# Changing a minibinder's interface with Clocl_2582

The target is the bacterial UPF0145 protein Clocl_2582: MIITTTPSIEGKKIMEYKGIVFGEVVSGVNFIKDFAAGLTNFFGGRSNSYEGELVEARENAIAEMKKRAERMGANAVVGVDIDYEVLGQGNMLMVIASGTAVVVQ

The starting binder has 75 residues: SREALRRFEESMERLMEILEELLRRVAEKKGGPLSDEERERVVDKFADLVAEATEEGEDDEEIERKALQIVDSIQ

This is the structural model for those sequences.
Amino acid sequence: MIITTTPSIEGKKIMEYKGIVFGEVVSGVNFIKDFAAGLTNFFGGRSNSYEGELVEARENAIAEMKKRAERMGANAVVGVDIDYEVLGQGNMLMVIASGTAVVVQ
Amino acid sequence: SREALRRFEESMERLMEILEELLRRVAEKKGGPLSDEERERVVDKFADLVAEATEEGEDDEEIERKALQIVDSIQ
């Protein structure tokens, strides 16, 4: 399945609009444990733990969106956007992937 | 939003400052550096505290105050 931020896919035609799809991940406590592990690594591991959790959250949000698009019978998702919201007094992050599920040929 | 991510990052930095102070005080009370197992146990207690505080809507000051109670409970 093609996942893209663009409104269309060059060289392909949108044959059907299936609808809007979302994927969401909420993350919080895992960042603390991973970041704390980086604090004991004198050779500079703290940024690696934090960045890895952000990447994983984005990938999981996109993966959830993809599964929902597949269940709608789509073969692509266009106009994909990634957004963030803070929850829980700022110590929780929600990652939201959104897009338009389509059939392209 | 970019602002949401920045606010999250600032919150995490504040929580890590609290955790660093917690670890320092626990090591001071024990009279020496923490083993990896001792450190992990303190981190787990702190993570549980933050999870509970988040569910109850408590702010960083409440979390810091409760973290100091963890120091008192360690023996």

The site has two parts. Along the target's strands and adjoining loop, binder Ser1 hydrogen-bonds to target Asp83 and Tyr84, binder Phe8 lies against target Asn91, Met92 and Leu93, and binder Ser11 and Thr54 hydrogen-bond to target Gly90 and Asn91, respectively. On the helical side, the binder's first two helices cover a nonpolar patch formed by target Ile32, Phe35, Ala36 and Leu39.

All structures and binding changes here are computed predictions; none is measured. Each mutant is made from and compared with the template, the best design so far. Residues belong to the binder unless marked as the target's.

## M16A + D60H

M16A + D60H is computed to be favorable and becomes the template. In helix 1, Met16 covers target Ile32, Phe35 and Leu39, whereas the small alanine meets target Arg46. In helix 3, His60 makes a hydrogen bond to target Asn91 that aspartate lacks. That bond may outweigh the lost packing, but neither change is tested alone.

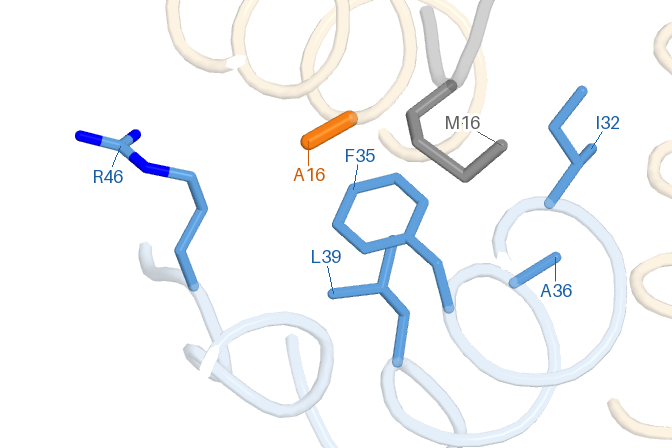
M16A near target Ile32, Phe35, Leu39 and Arg46, with the old side chain gray, the new one orange and target residues blue. Throughout, dashed lines are the polar contacts of just the one model drawn; a bond that most other predictions lack is treated as absent in the text.

## L15S + F46Y

This pair is computed to be unfavorable. In the template, Leu15 in helix 1 grazes target Asn91, and Phe46 in helix 2 grazes target Ala36. The mutant cannot be placed reliably on the target. Both changes add polarity, and losing leucine's bulk may loosen the helical bundle.

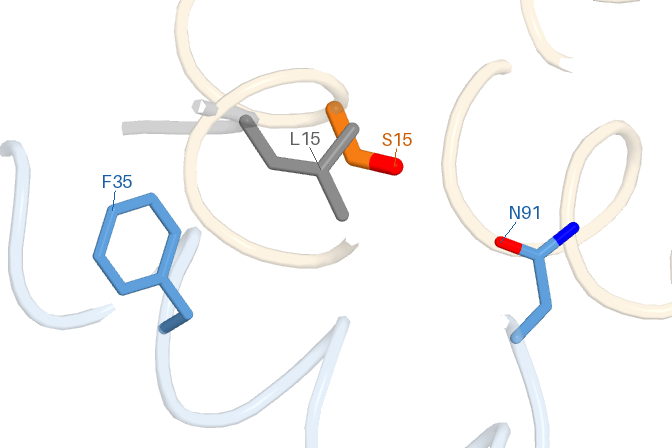
L15S beside target Phe35 and Asn91.

## A16K + E20A

The computed effect is neutral, so the template stays. Lys16 trades alanine's contact with target Arg46 for target Phe35 and Leu39, plausibly using its long hydrocarbon stem. Position 20 only skims the target before and after. Regaining this nonpolar contact brings no evident net benefit.

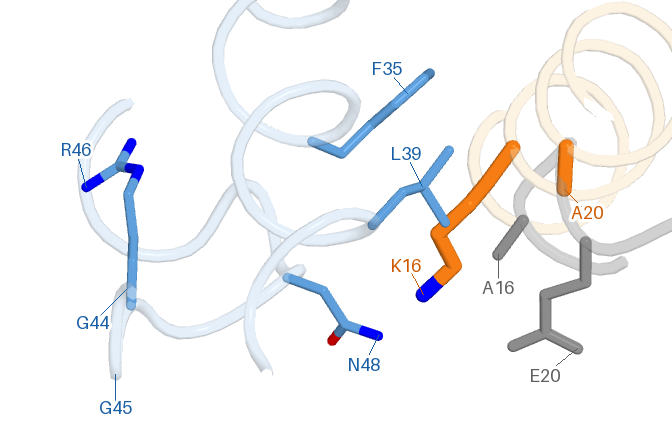
A16K + E20A near target Phe35, Leu39 and Arg46.

## R7Q + A16Q

Predicted binding is essentially unchanged, and neither change is kept. Position 7 in helix 1 rests on target Val86 with or without its charge. Gln16, like lysine, shifts from target Arg46 to target Phe35 and Leu39, with no hydrogen bond to the target here.

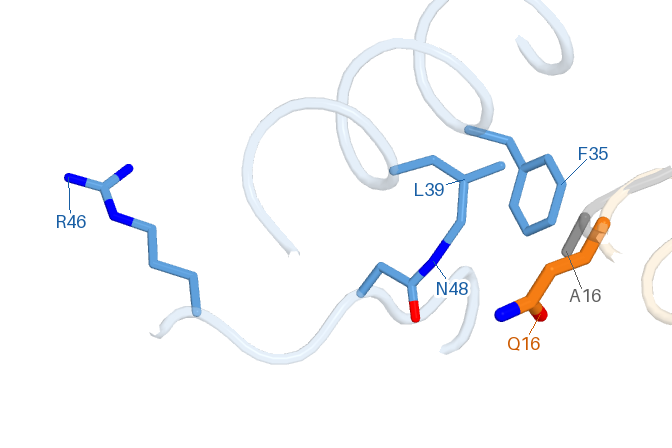
A16Q near target Phe35, Leu39 and Arg46.

## V50R + T54S

These helix 2 changes are computed to be strongly unfavorable. Val50 normally sits against target Ile32, while Thr54 touches target Gly88 and Met92 and hydrogen-bonds to target Asn91. No dependable model of the mutant complex emerges. Arginine probably fits the nonpolar spot poorly, and serine keeps threonine's hydroxyl but loses a methyl group useful for packing.

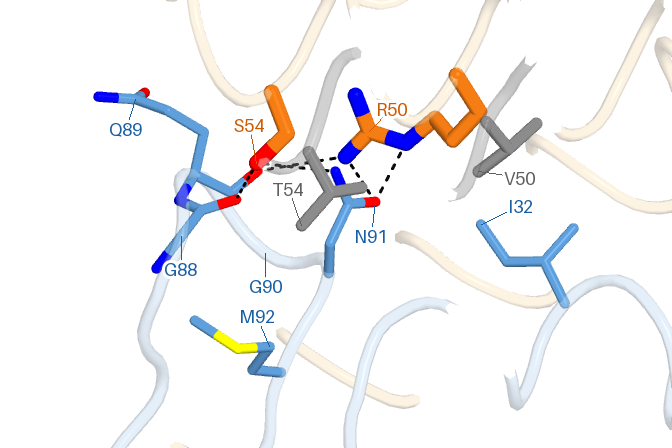
V50R + T54S around target Ile32, Gly88, Asn91 and Met92.

## S11L + A51E

A strongly unfavorable effect is computed for S11L + A51E. The template's Ser11 hydrogen-bonds to the target's Gly90 backbone and Asn91, which a leucine side chain cannot do. Glutamate brings charge to where Ala51 meets target Val29. Either could be costly, though the mutant's bound arrangement is uncertain.

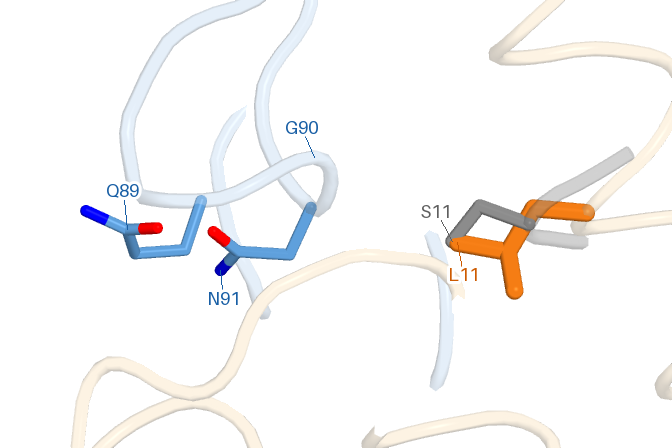
S11L beside target Gln89, Gly90 and Asn91.

## R24E + D36E

This mutant is computed to be neutral and is set aside. Neither position 24 in helix 1 nor position 36 in helix 2 engages the target consistently, before or after, which may be why even a charge reversal is tolerated.

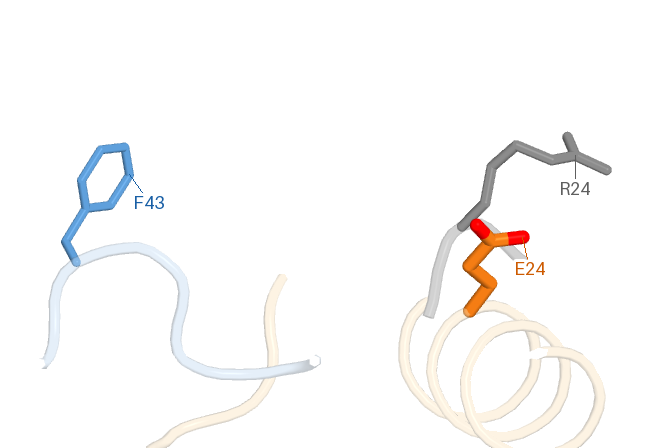
R24E with target Phe43.

## E9W + E20R

Together, these helix 1 changes are computed to be unfavorable. In the template, Glu9 lies against target Tyr50, and Glu20 brushes target Phe43 and Arg46. Tryptophan might crowd the tyrosine, or the arginines might repel, but there is no trustworthy mutant structure to tell.

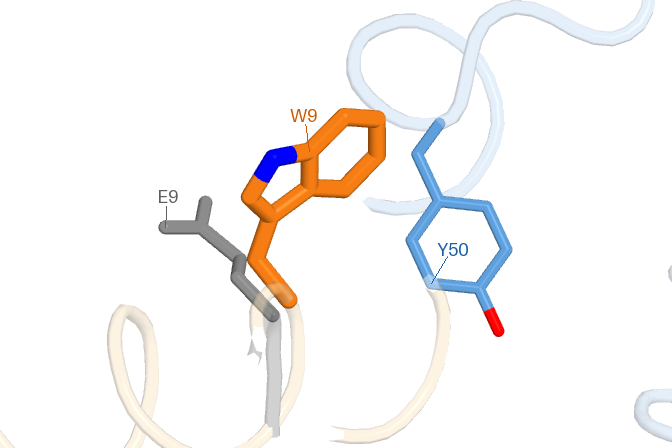
E9W beside target Tyr50.

## R7Q + E17Q

R7Q + E17Q makes little computed difference, leaving the template in place. Gln7 again preserves the contact with target Val86, and position 17 has no lasting partner in either form. Neither charge appears essential.

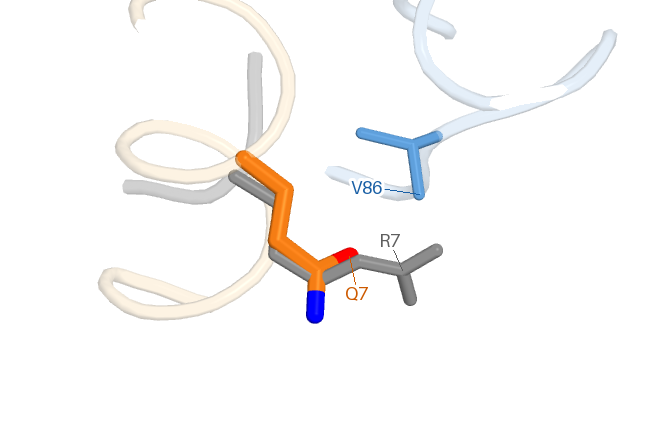
R7Q beside target Val86.

## L15I + V43G

This combination is computed to be favorable and is carried forward. Where leucine only grazes target Asn91, Ile15 settles against target Ile32 and Phe35. In helix 2, Gly43 gives up valine's packing against target Ala36, which Phe46 and Ala47 now contact. Differently branched nonpolar bulk at 15 and extra room at 43 may together seat the target helix better, although some contacts elsewhere disappear.

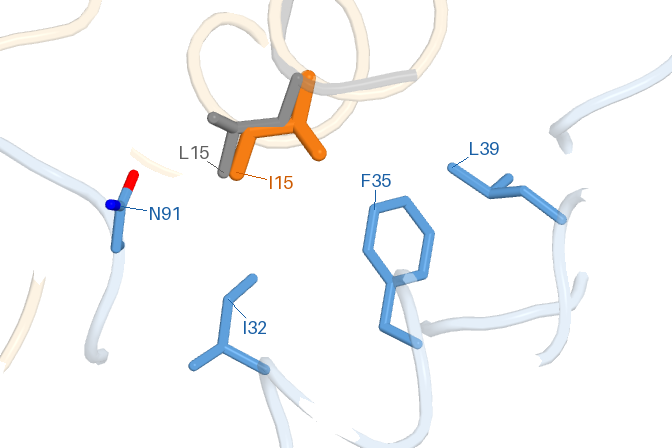
L15I among target Ile32, Phe35, Leu39 and Asn91.

## A16Q + F46Y

A favorable effect is computed, and both changes join the template. Gln16 keeps alanine's current contacts with target Leu39 and Arg46 and adds hydrogen bonds to the backbone of target Gly45 and Ser47. Tyr46 touches target Ala36, as phenylalanine does. The amide's bonds are a plausible explanation, though not isolated. Each change appears earlier in a mutant that gains nothing, so context seems to matter.

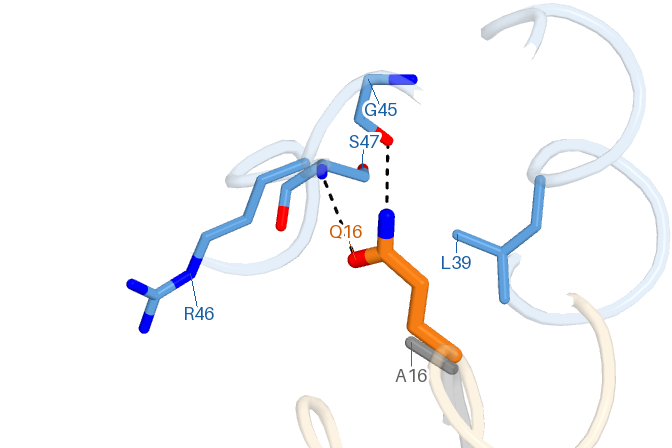
A16Q near target Leu39, Gly45, Arg46 and Ser47.

## L19N + A47G

L19N + A47G is computed to be favorable, giving a new template. Asn19 retains leucine's contact with target Leu39 and takes over from Gln16 in bonding to the target's Gly45 backbone. Gly47 only skims target Lys33, Ala36 and Ala37, where alanine packs, and Leu23 now reaches target Thr40. An amide suits exposed loop backbone, while glycine may let the helices adjust.

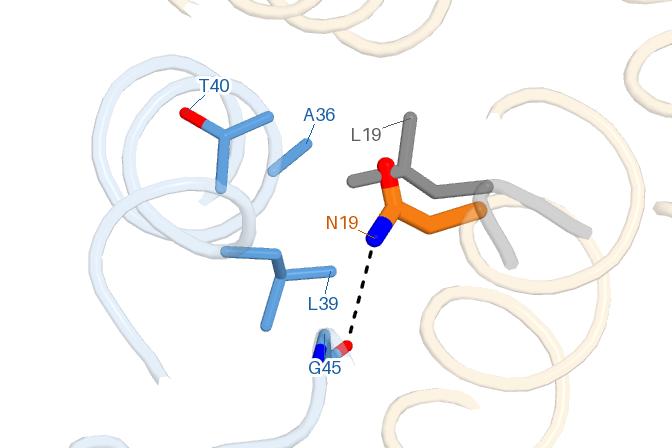
L19N near target Ala36, Leu39, Thr40 and Gly45.

## L23K + I63S

The pair is computed to be strongly unfavorable. Lys23 loses leucine's contact with target Thr40, and Ser63 in helix 3 loses a faint one with target Asn91. Farther away, Ile15 leaves target Ile32, Gln16 leaves target Leu39, and Glu13's salt bridge to target Arg46 breaks. This spread suggests that one or both nonpolar residues help position helix 1.

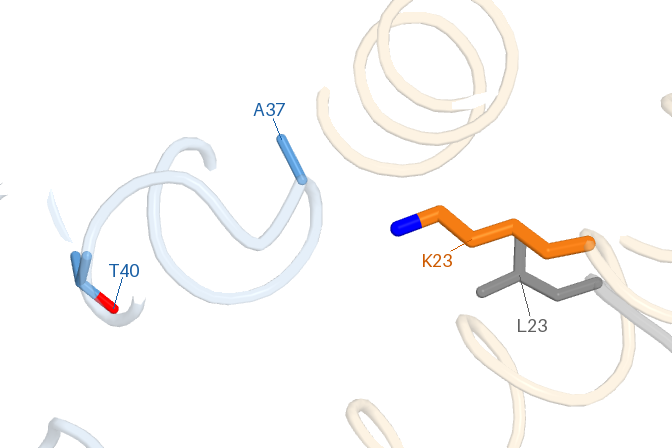
L23K with target Ala37 and Thr40.

## L5R + M12H

For L5R + M12H, the computed effect is strongly unfavorable. Arg5 largely loses leucine's packing against target Leu54 and Tyr84. His12 keeps methionine's neighbors, target Ile32, Phe35, Tyr50 and Asn91, but a rigid polar ring may suit this mostly nonpolar pocket less well. New contacts from Phe8 and Glu9 do not compensate.

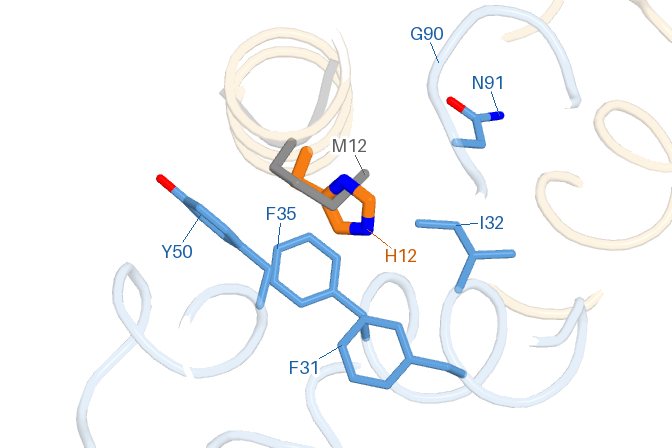
M12H among target Ile32, Phe35, Tyr50 and Asn91.

## N19H + E20K

This mutant is computed to be about level with the template, which stays. His19 bonds to the target's backbone at Ala36 instead of Gly45. Lys20 loses glutamate's salt bridge to target Arg46, and Glu13's bridge goes too. Ile15 gains packing, but the contacts do not clearly explain the even result.

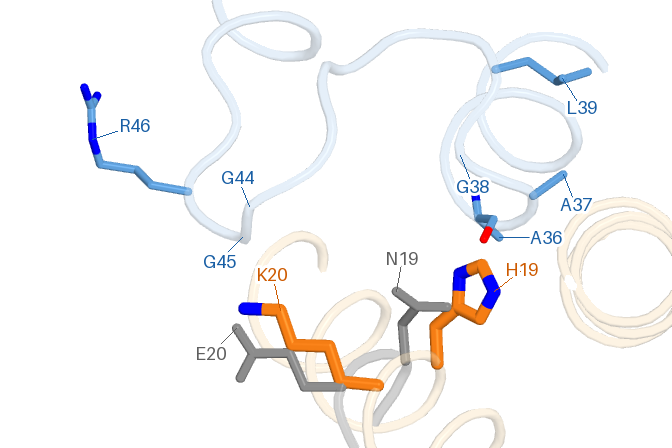
N19H + E20K near target Ala36, Leu39, Gly45 and Arg46.

## Q16V + E17F

No appreciable shift is computed, and the changes are not adopted. Val16 still touches target Phe35 and Leu39 but loses target Arg46 and the bond to target Ser47. Phe17 lacks even glutamate's slight contact with target Arg46. Glutamine's hydrogen bond thus appears dispensable here.

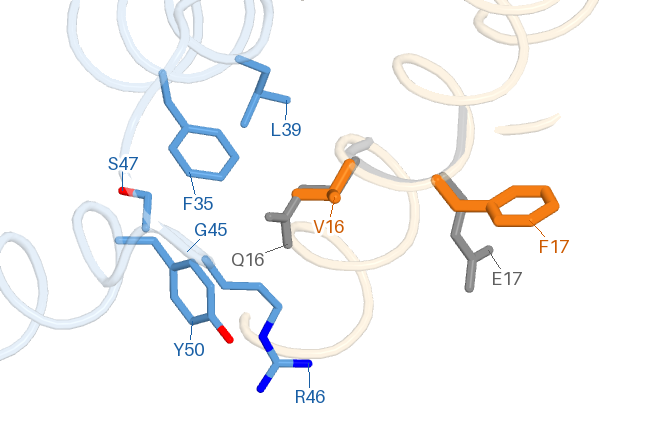
Q16V + E17F near target Phe35, Leu39, Arg46 and Ser47.

## The resulting design

The best design carries L15I + M16Q + L19N + V43G + F46Y + A47G + D60H, a set computed to be strongly favorable relative to the start.

Its sequence is: SREALRRFEESMERIQEINEELLRRVAEKKGGPLSDEERERVGDKYGDLVAEATEEGEDHEEIERKALQIVDSIQ

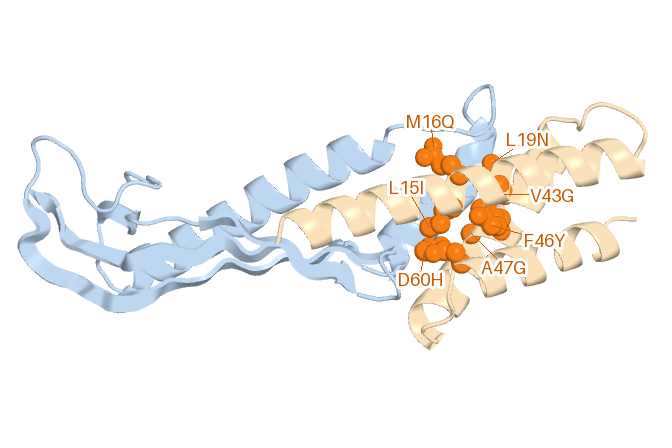
The final complex, with the target pale blue, the binder pale orange and side chains that differ from the start as orange spheres.

## What this target wants

The predictions favor a nonpolar center: Leu5 and Phe8 against the target's strands, and Met12, Ile15 and Val50 around target Ile32. Beside it, they favor hydrogen-bonding side chains, with Ser11, Thr54 and His60 converging on target Asn91.

Near the target's Gly45 to Ser47 loop, the favored design has amides at 16 and 19, although alternatives are tolerated, as is losing the salt bridges to target Arg46. Glycines at 43 and 47, facing the target helix, accompany predicted gains.

Because changes come in pairs, individual assignments remain inferences. The predictions argue against charged or polar replacements at 5, 12, 15 and 50, bulk at 11, and stripping nonpolar support from 23 and 63.